User: An arginine sits on one helix of this target, offering a long, positively charged side chain to any binder that comes near. What are the molecules?

Expert: The target is a DUF3298 domain-containing protein from Xanthomonadaceae, and the binder is a nanobody. Every structure and effect on binding here is computed, not measured.

Target: MWLPGRGEMLTAERLVPSAEGWQVVARQVAEQLAASAQVRAIDGALSPQERKSLLDSALRMIDEGTGPDPANFAQFEPVPAPDGRIAALRFVFPPYQVGPYADGVQYAQVPAATLLPYVAGEYQALFVQ

Starting nanobody: QVQLVESGGGLVQAGGSLRLSCAASGFTFGFYRMYWYRQAPGKEREWVAAISSLFGFERYADSVKGRFTISRDNAKNTVYLQMNSLKPEDTAVYYCNVDINRGGGRTEFYWGQGTQVTVSA

A model of the two together, with the target as the first chain:
């Protein structure tokens, strides 16, 4: 993520320097992606057995792609508040990371309130308090 | 009240195997995802493996995929880490961990005391 006011590229590891922070981020992301997969599974003309099989496969891929390792969250962008501070981070997952190719690029957002306890002190002022 | 106690660490030759256990108490074990982390001397603590509560889905760091297996026994409130094909770079203190949301949006983290794993060349 580019920080134009500071003239630097902010990496995920510099933003959230703790294992506990990544455990929280990963869990919230996995929960959001799983909820989206459940919605998509309802929108088909599938039998209950086929729907369950597809959902189980999607849940496994989500868990595989969202371990609490910052490398899994390297692609992110700010969601700005009206005052220009960060209201949330939006994480971007390319095809195959958290689902089959047909699901395409997927997204999850983590709000500032969830992030702030784990954000490095030098970056906390960037976020909505 | 929440307690996590790791065991099963020790000294092993490269290529060998160890099985770690983490006995949990003081919370409803079957409701929570469980994690293994490790910390080598002079390094930051790093994630190794995770196992989900409902379906037992297993996740691994790239450095241990294919060599380590996480599992859980909800009847015994225990999570395991089977470590095969051990390498000297696996030498670390191994910790189990859980995060618990007790309401009000607060997340509490609990760590065991750790168990030493040493892999000799």
């Amino acid at each position: 993520m580019w920080l134009p006011g500071r003239g630097e590229m902010l990496t995920a590891e510099r933003l959230v320097p703790s294992a506990e922070g990544w455990q929280v981020v990963a869990r919230q992301v996995a929960e959001q992606l799983a909820a989206s997969a459940q919605v998509r599974a309802i929108d088909g003309a599938l039998s209950p057995q086929e729907r369950k099989s597809l959902l189980d496969s999607a849940l496994r891929m989500i868990d595989e792609g969202t371990g609490p390792d910052p490398a899994n969250f390297a692609q992110f962008e700010p969601v700005p508040a009206p005052d220009g501070r960060i209201a949330a981070l939006r994480f971007v997952f390319p095809p195959y990371q958290v689902g089959p190719y047909a699901d395409g690029v997927q997204y999850a957002q983590v709000p500032a309130a969830t992030l702030l306890p784990y954000v490095a002190g030098e970056y906390q002022a960037l976020f909505v308090q | 009240q929440v307690q996590l106690v790791e065991s099963g660490g020790g000294l092993v030759q490269a290529g060998g195997s160890l099985r770690l256990s983490c006995a949990a108490s003081g919370f409803t074990f079957g409701f929570y995802r469980m994690y293994w982390y490790r910390q080598a001397p002079g390094k930051e603590r790093e994630w190794v493996a995770a196992i989900s509560s409902l379906f037992g889905f297993e996740r691994y760091a790239d450095s241990v995929k294919g060599r380590f297996t996480i599992s859980r026994d909800n009847a015994k409130n225990t999570v395991y880490l089977q470590m095969n094909s051990l390498k000297p770079e696996d030498t670390a203190v191994y910790y189990c961990n859980v995060d618990i949301n007790r309401g009000g949006g607060r997340t509490e983290f609990y760590w065991g005391q750790g168990t030493q794993v040493t892999v000799s060349a």

Numbering runs sequentially along each chain. Each trial makes swaps in the parent sequence, the best nanobody so far.

User: What does D99E do in CDR3?

Expert: It underperforms in silico. The side chain lengthens and keeps its charge, but neither the starting nanobody nor this variant has a reliable placement on the target, so contacts cannot explain the result.

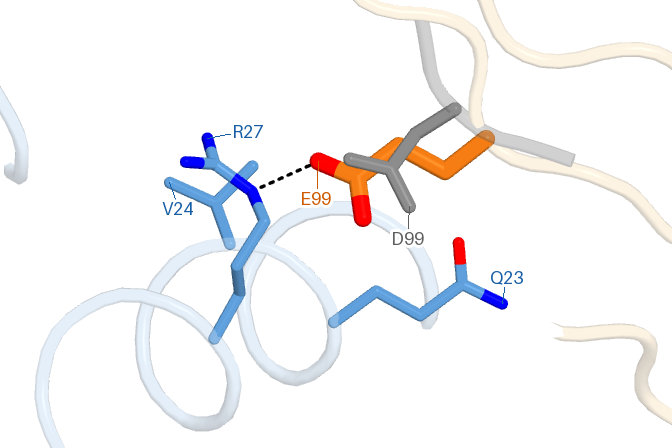
D99E near target Gln23, Val24 and Arg27, with the old side chain gray, the new one orange and target residues blue. Here and below, any dashes link polar atoms that lie close in one sampled model; the text follows the consensus of the predictions, so the two can differ.

User: What about N97S with T107E, both in CDR3?

Expert: Predicted binding is weaker. Shortening an amide to a hydroxyl and adding an acid leaves the binding position unresolved.

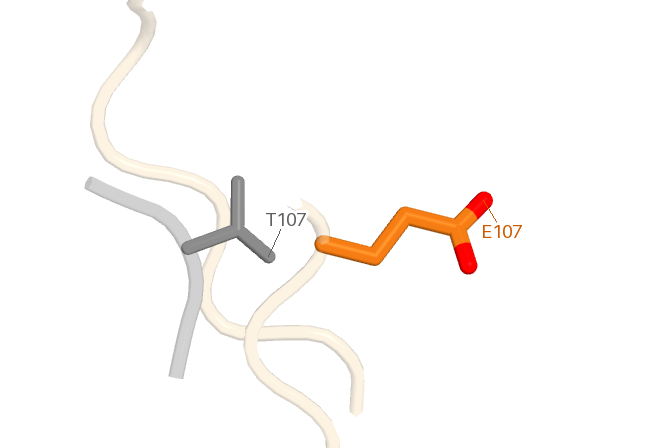
T107E, with the old binder laid onto the new pose and no target residue close enough to draw.

User: And R33V in CDR1, with D99I, T107L and F109E in CDR3?

Expert: The set is predicted to be damaging. Three polar or charged side chains become hydrophobic and an aromatic becomes acidic, but the pose remains uncertain and no swap can be singled out.

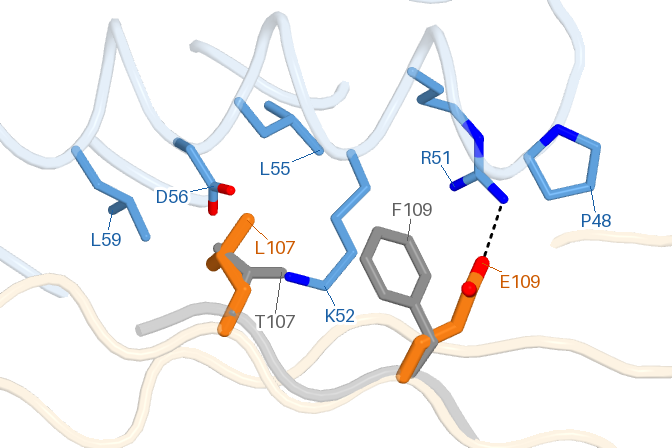
F109E and T107L near target Arg51, Lys52, Leu55 and Asp56, with the old binder laid onto the new pose.

User: How does T107K fare alone?

Expert: It also underperforms in silico. A long, positive side chain in place of threonine yields no dependable pose to interpret. The starting nanobody remains the parent sequence.

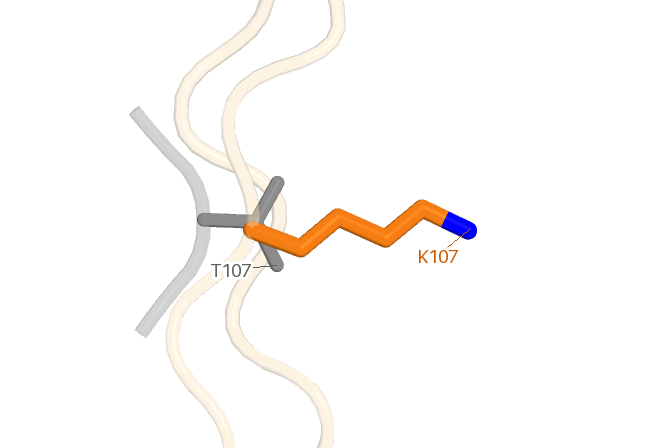
T107K, with the old binder laid onto the new pose and no target residue within drawing range.

User: What happens with F57R in CDR2?

Expert: It is predicted to stabilize the complex. A credible pose appears, with the binder's Arg57 resting against target Leu59 and Asp63 and forming a salt bridge with the latter. That charge pairing, unavailable to phenylalanine, plausibly helps locate the nanobody. The swap is carried forward.

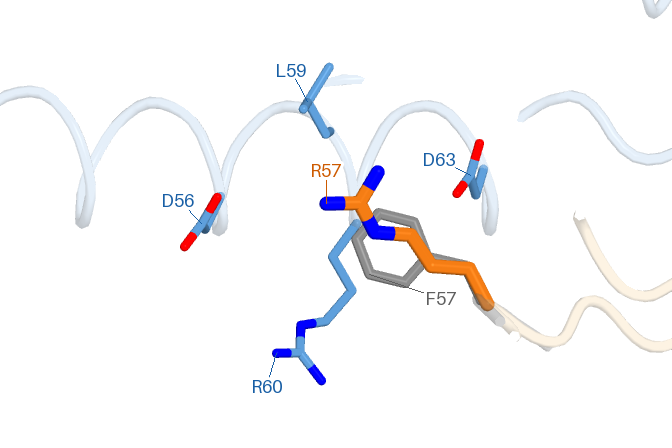
F57R beside target Asp56, Leu59, Arg60 and Asp63.

User: What does D99E do in this background?

Expert: The modelled interaction gets weaker. In the parent sequence, Asp99 lies against target Gln23, hydrogen-bonds to it and forms a salt bridge with target Arg27. With glutamate, the pose becomes uncertain. The charge is unchanged, so the extra reach may fit this arrangement poorly.

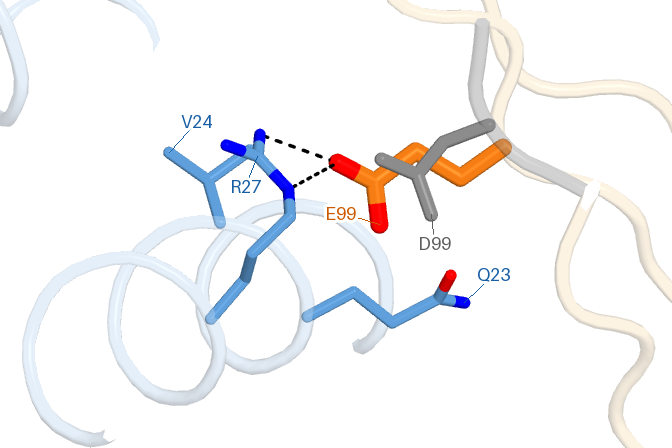
D99E beside target Gln23, Val24 and Arg27.

User: What about F31D in CDR1 with F55I in CDR2?

Expert: The pair outperforms in silico and joins the parent sequence. Neither position touches the target consistently before or after, although the binder's framework Tyr37 gains contact with target Gln23. The effect may be indirect, and neither swap can take the credit alone.

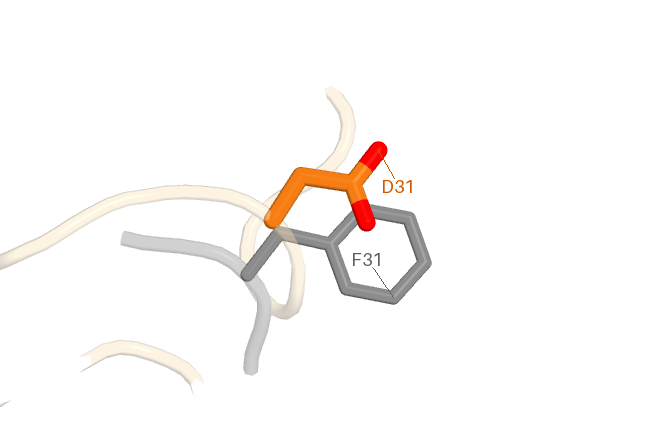
F31D, with no target residue near enough to show.

User: And Y35L in CDR1?

Expert: Predicted binding is much weaker. The binder's Tyr35 sits against target Gln23 on a helix and Pro68 on a loop, and with leucine the nanobody has no clear placement. Leucine is hydrophobic, but probably lacks the reach and flat face to span both.

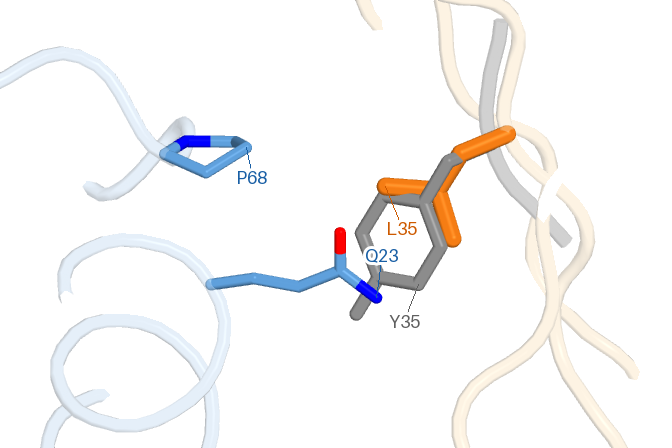
Y35L with target Gln23 and Pro68.

User: How does N101Q do in CDR3?

Expert: It is predicted to be advantageous, and it is kept. The binder's Asn101 makes no lasting contact, whereas Gln101 lies against target Arg27. One more methylene seems to bring the same amide chemistry within reach.

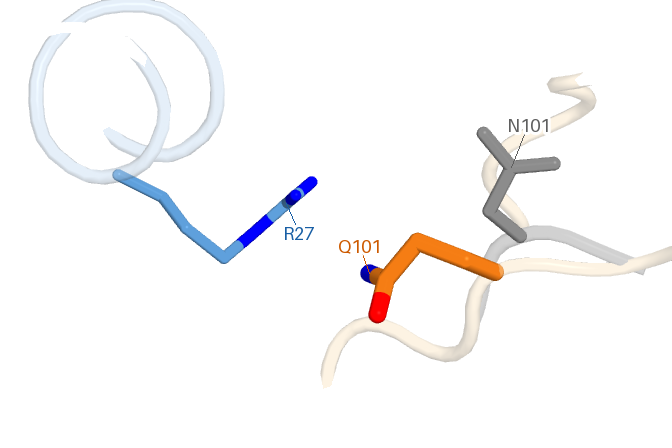
N101Q next to target Arg27.

User: What about Y35N?

Expert: It is predicted to destabilize the complex severely. The tyrosine's packing on target Gln23 and Pro68 gives way to an unresolved pose. Both a polar and a hydrophobic replacement fare badly, which suggests that the large ring is what matters.

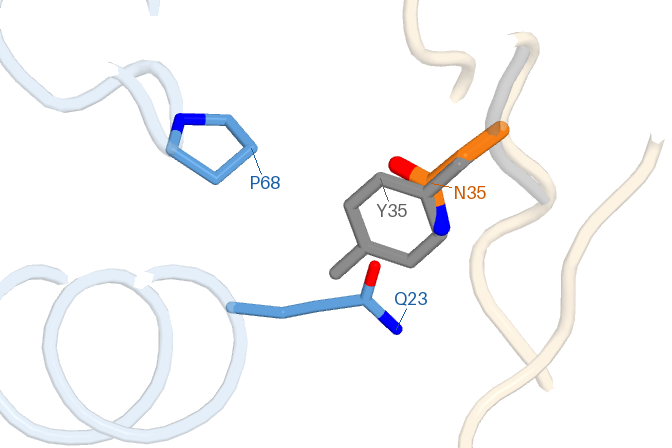
Y35N near target Gln23 and Pro68, with the variant laid onto the earlier pose.

User: And D99N?

Expert: The modelled interaction gets far weaker, and no reliable pose remains. Asparagine is about the size of aspartate and could still hydrogen-bond to target Gln23, but it cannot form the salt bridge with target Arg27. The negative charge therefore appears important.

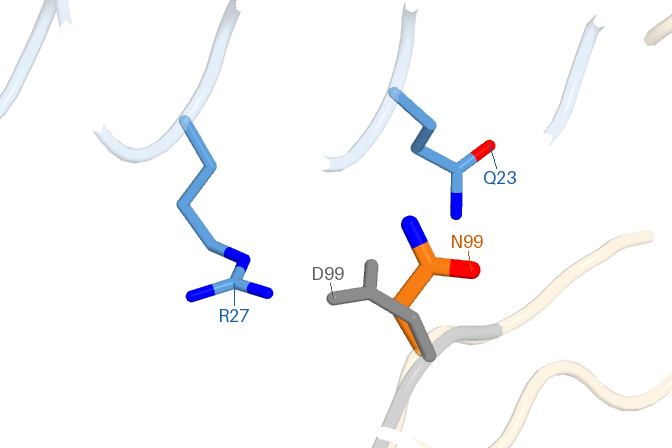
D99N near target Gln23 and Arg27, with the variant laid onto the earlier pose.

User: What if R57N and R59T in CDR2 come with D99N and T107K?

Expert: The combination underperforms badly in silico. In the parent sequence, Arg57 pairs with target Asp63, Arg59 leans on that same aspartate, Asp99 pairs with target Arg27, and Thr107 touches target Val24. The variant removes both salt bridges and has no settled pose. D99N is already predicted to be very damaging alone, so this says little about the other swaps.

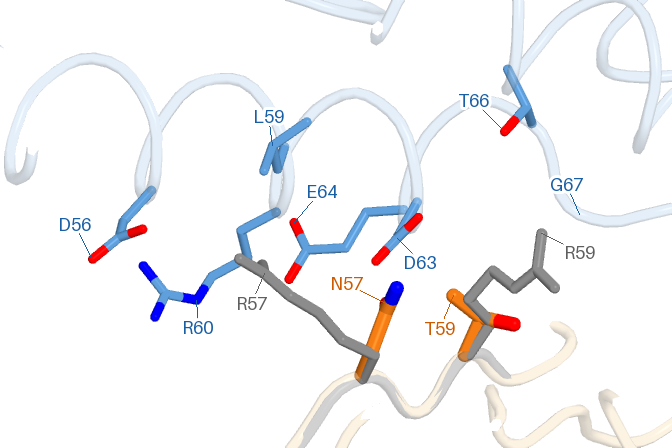
R59T and R57N near target Leu59, Asp63, Glu64 and Gly67, with the variant laid onto the earlier pose.

User: What does the reversal R57F do?

Expert: Predicted binding is weaker, so arginine stays. The pose holds, with Phe57 against target Leu59, Arg60 and Asp63, and the binder's Trp47 gains contact with target Asp69. That packing apparently does not make up for losing the salt bridge to Asp63.

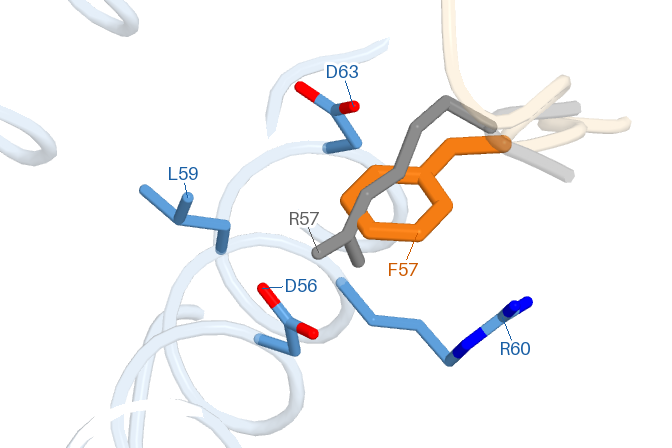
R57F beside target Asp56, Leu59, Arg60 and Asp63.

User: And the reversal I55F?

Expert: The modelled interaction gets stronger, and the swap is carried forward. The binder's Ile55 has no persistent contact, but Phe55 lies on target Leu59, Arg60 and Asp63, where a broad ring can cover the leucine and the arginine's hydrocarbon stem.

The pose also shifts. The binder's Arg57 leaves target Leu59 and Asp63 and pairs with Glu64, while its Trp47 loses target Gly67. Its Arg33 gains hydrogen bonds to target Thr66, including the backbone, and its Tyr37 meets target Glu20. Phe55 made no steady contact earlier, so its value seems to depend on the surrounding sequence.

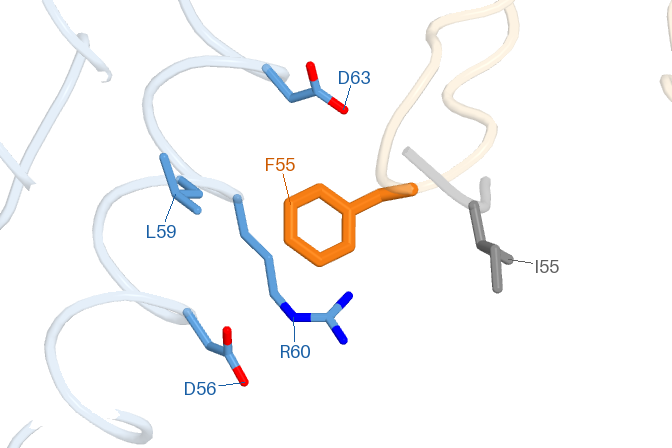
I55F near target Asp56, Leu59, Arg60 and Asp63, with the old binder laid onto the new pose.

User: What about R57Y, R59Y, D99E and T107S together?

Expert: They are predicted to stabilize the complex, and all four enter the parent sequence. In CDR2, Tyr57 still touches target Glu64, without the arginine's salt bridge. Tyr59 keeps a hydrogen bond to the backbone of target Asp63, loses the one to Glu64, and extends its packing from Gly67 to Asp63 and Pro68, a surface that suits a flat ring.

In CDR3, Glu99 retains the salt bridge with target Arg27 and packing on Gln23, Val24 and Arg27, but loses the hydrogen bond to Gln23. Ser107 stays on target Val24 and gives up threonine's hydrogen bond to Arg27.

Elsewhere, the binder's Arg33 gains a salt bridge with target Asp63, its Ser52 packs on that aspartate, and its Leu54 reaches target Leu59. D99E underperformed twice alone, so the new pose or the accompanying swaps may accommodate it, or simply outweigh its cost.

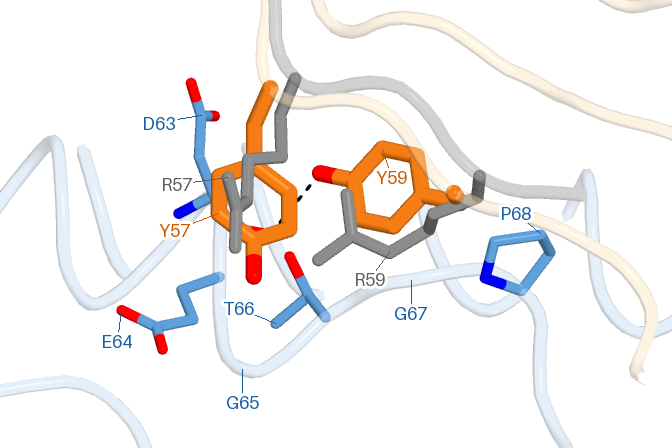
R59Y and R57Y along target Asp63, Glu64, Gly67 and Pro68.

User: How do R33K, S52D, Y57Q and E99I fare?

Expert: Predicted binding is far weaker, and the placement becomes uncertain. Lysine lacks the forked head with which the binder's Arg33 engages target Asp63 and Thr66. Aspartate replaces Ser52, a hydrogen-bond partner of Asp63, with a like charge. Glutamine removes the ring beside target Glu64, and isoleucine cannot pair with target Arg27. Any of these could contribute.

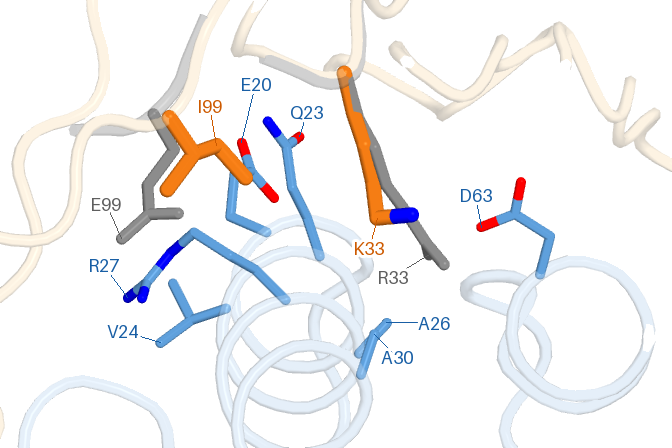
R33K and E99I near target Gln23, Val24, Arg27 and Asp63, with the variant laid onto the earlier pose.

User: And E58P in CDR2, with E99L, G105P and F109Y in CDR3?

Expert: This set is predicted to be highly damaging, leaving no trustworthy pose. The binder's Glu58 has no steady contact to lose, but leucine removes Glu99's salt bridge with target Arg27. Proline restricts the backbone where Gly105 hydrogen-bonds to target Thr114. Tyrosine adds a hydroxyl where Phe109 nestles among target Glu20, Gln23, Val24 and Tyr118. The individual effects cannot be separated.

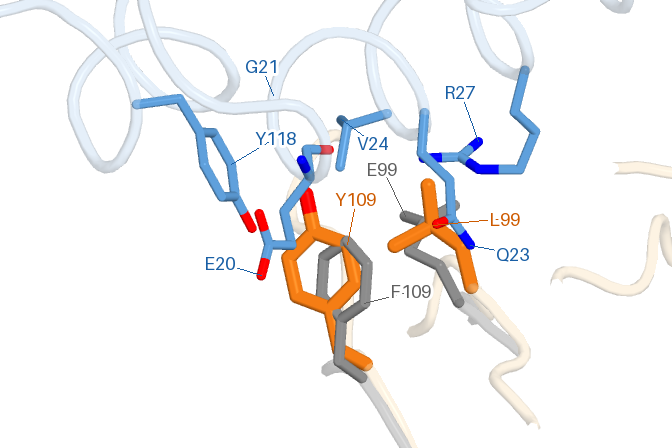
F109Y and E99L near target Glu20, Gln23, Val24, Arg27 and Tyr118, with the variant laid onto the earlier pose.

User: Which design comes out best overall?

Expert: It is the one produced by R57Y, R59Y, D99E and T107S, which also retains F31D and N101Q. It far outperforms the start in silico, and its interface is predicted with confidence.

Final nanobody: QVQLVESGGGLVQAGGSLRLSCAASGFTFGDYRMYWYRQAPGKEREWVAAISSLFGYEYYADSVKGRFTISRDNAKNTVYLQMNSLKPEDTAVYYCNVEIQRGGGRSEFYWGQGTQVTVSA

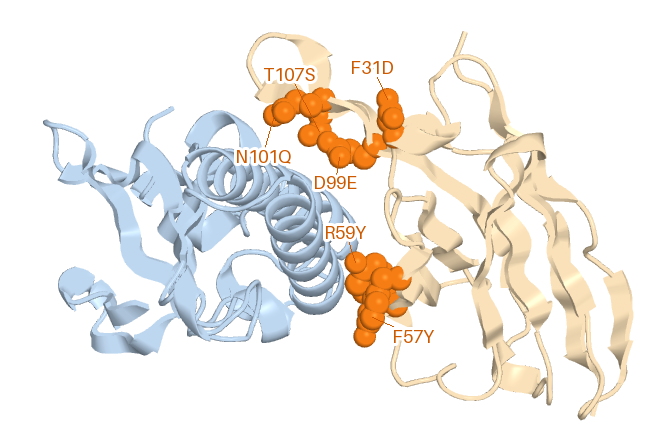
The final complex, with the target pale blue, the binder pale orange and side chains that differ from the start as orange spheres.

User: What does this target want from a binder?

Expert: The predictions favor a binder that spans two helices and the loop holding target Pro68. The clearest evidence is for tyrosine at binder position 35, between target Gln23 and Pro68, and an acid at 99 facing target Arg27. Aspartate is preferred in the direct comparisons, although the best design has glutamate. Glutamine at 101 reaches the same arginine, and phenylalanine at 55 covers the patch around target Leu59.

Target Asp63 appears to favor a positive partner, first the binder's Arg57 and finally its Arg33, supported by Ser52. The binder's Tyr57 and Tyr59 line the stretch from target Asp63 to Pro68, while its Tyr37, Phe109 and Trp111 gather around target Glu20, though none of these is tested alone in the final pose.

The predictions argue against shrinking binder Tyr35 or neutralizing position 99. More tentatively, they disfavor an acid facing target Asp63 and proline at binder position 105.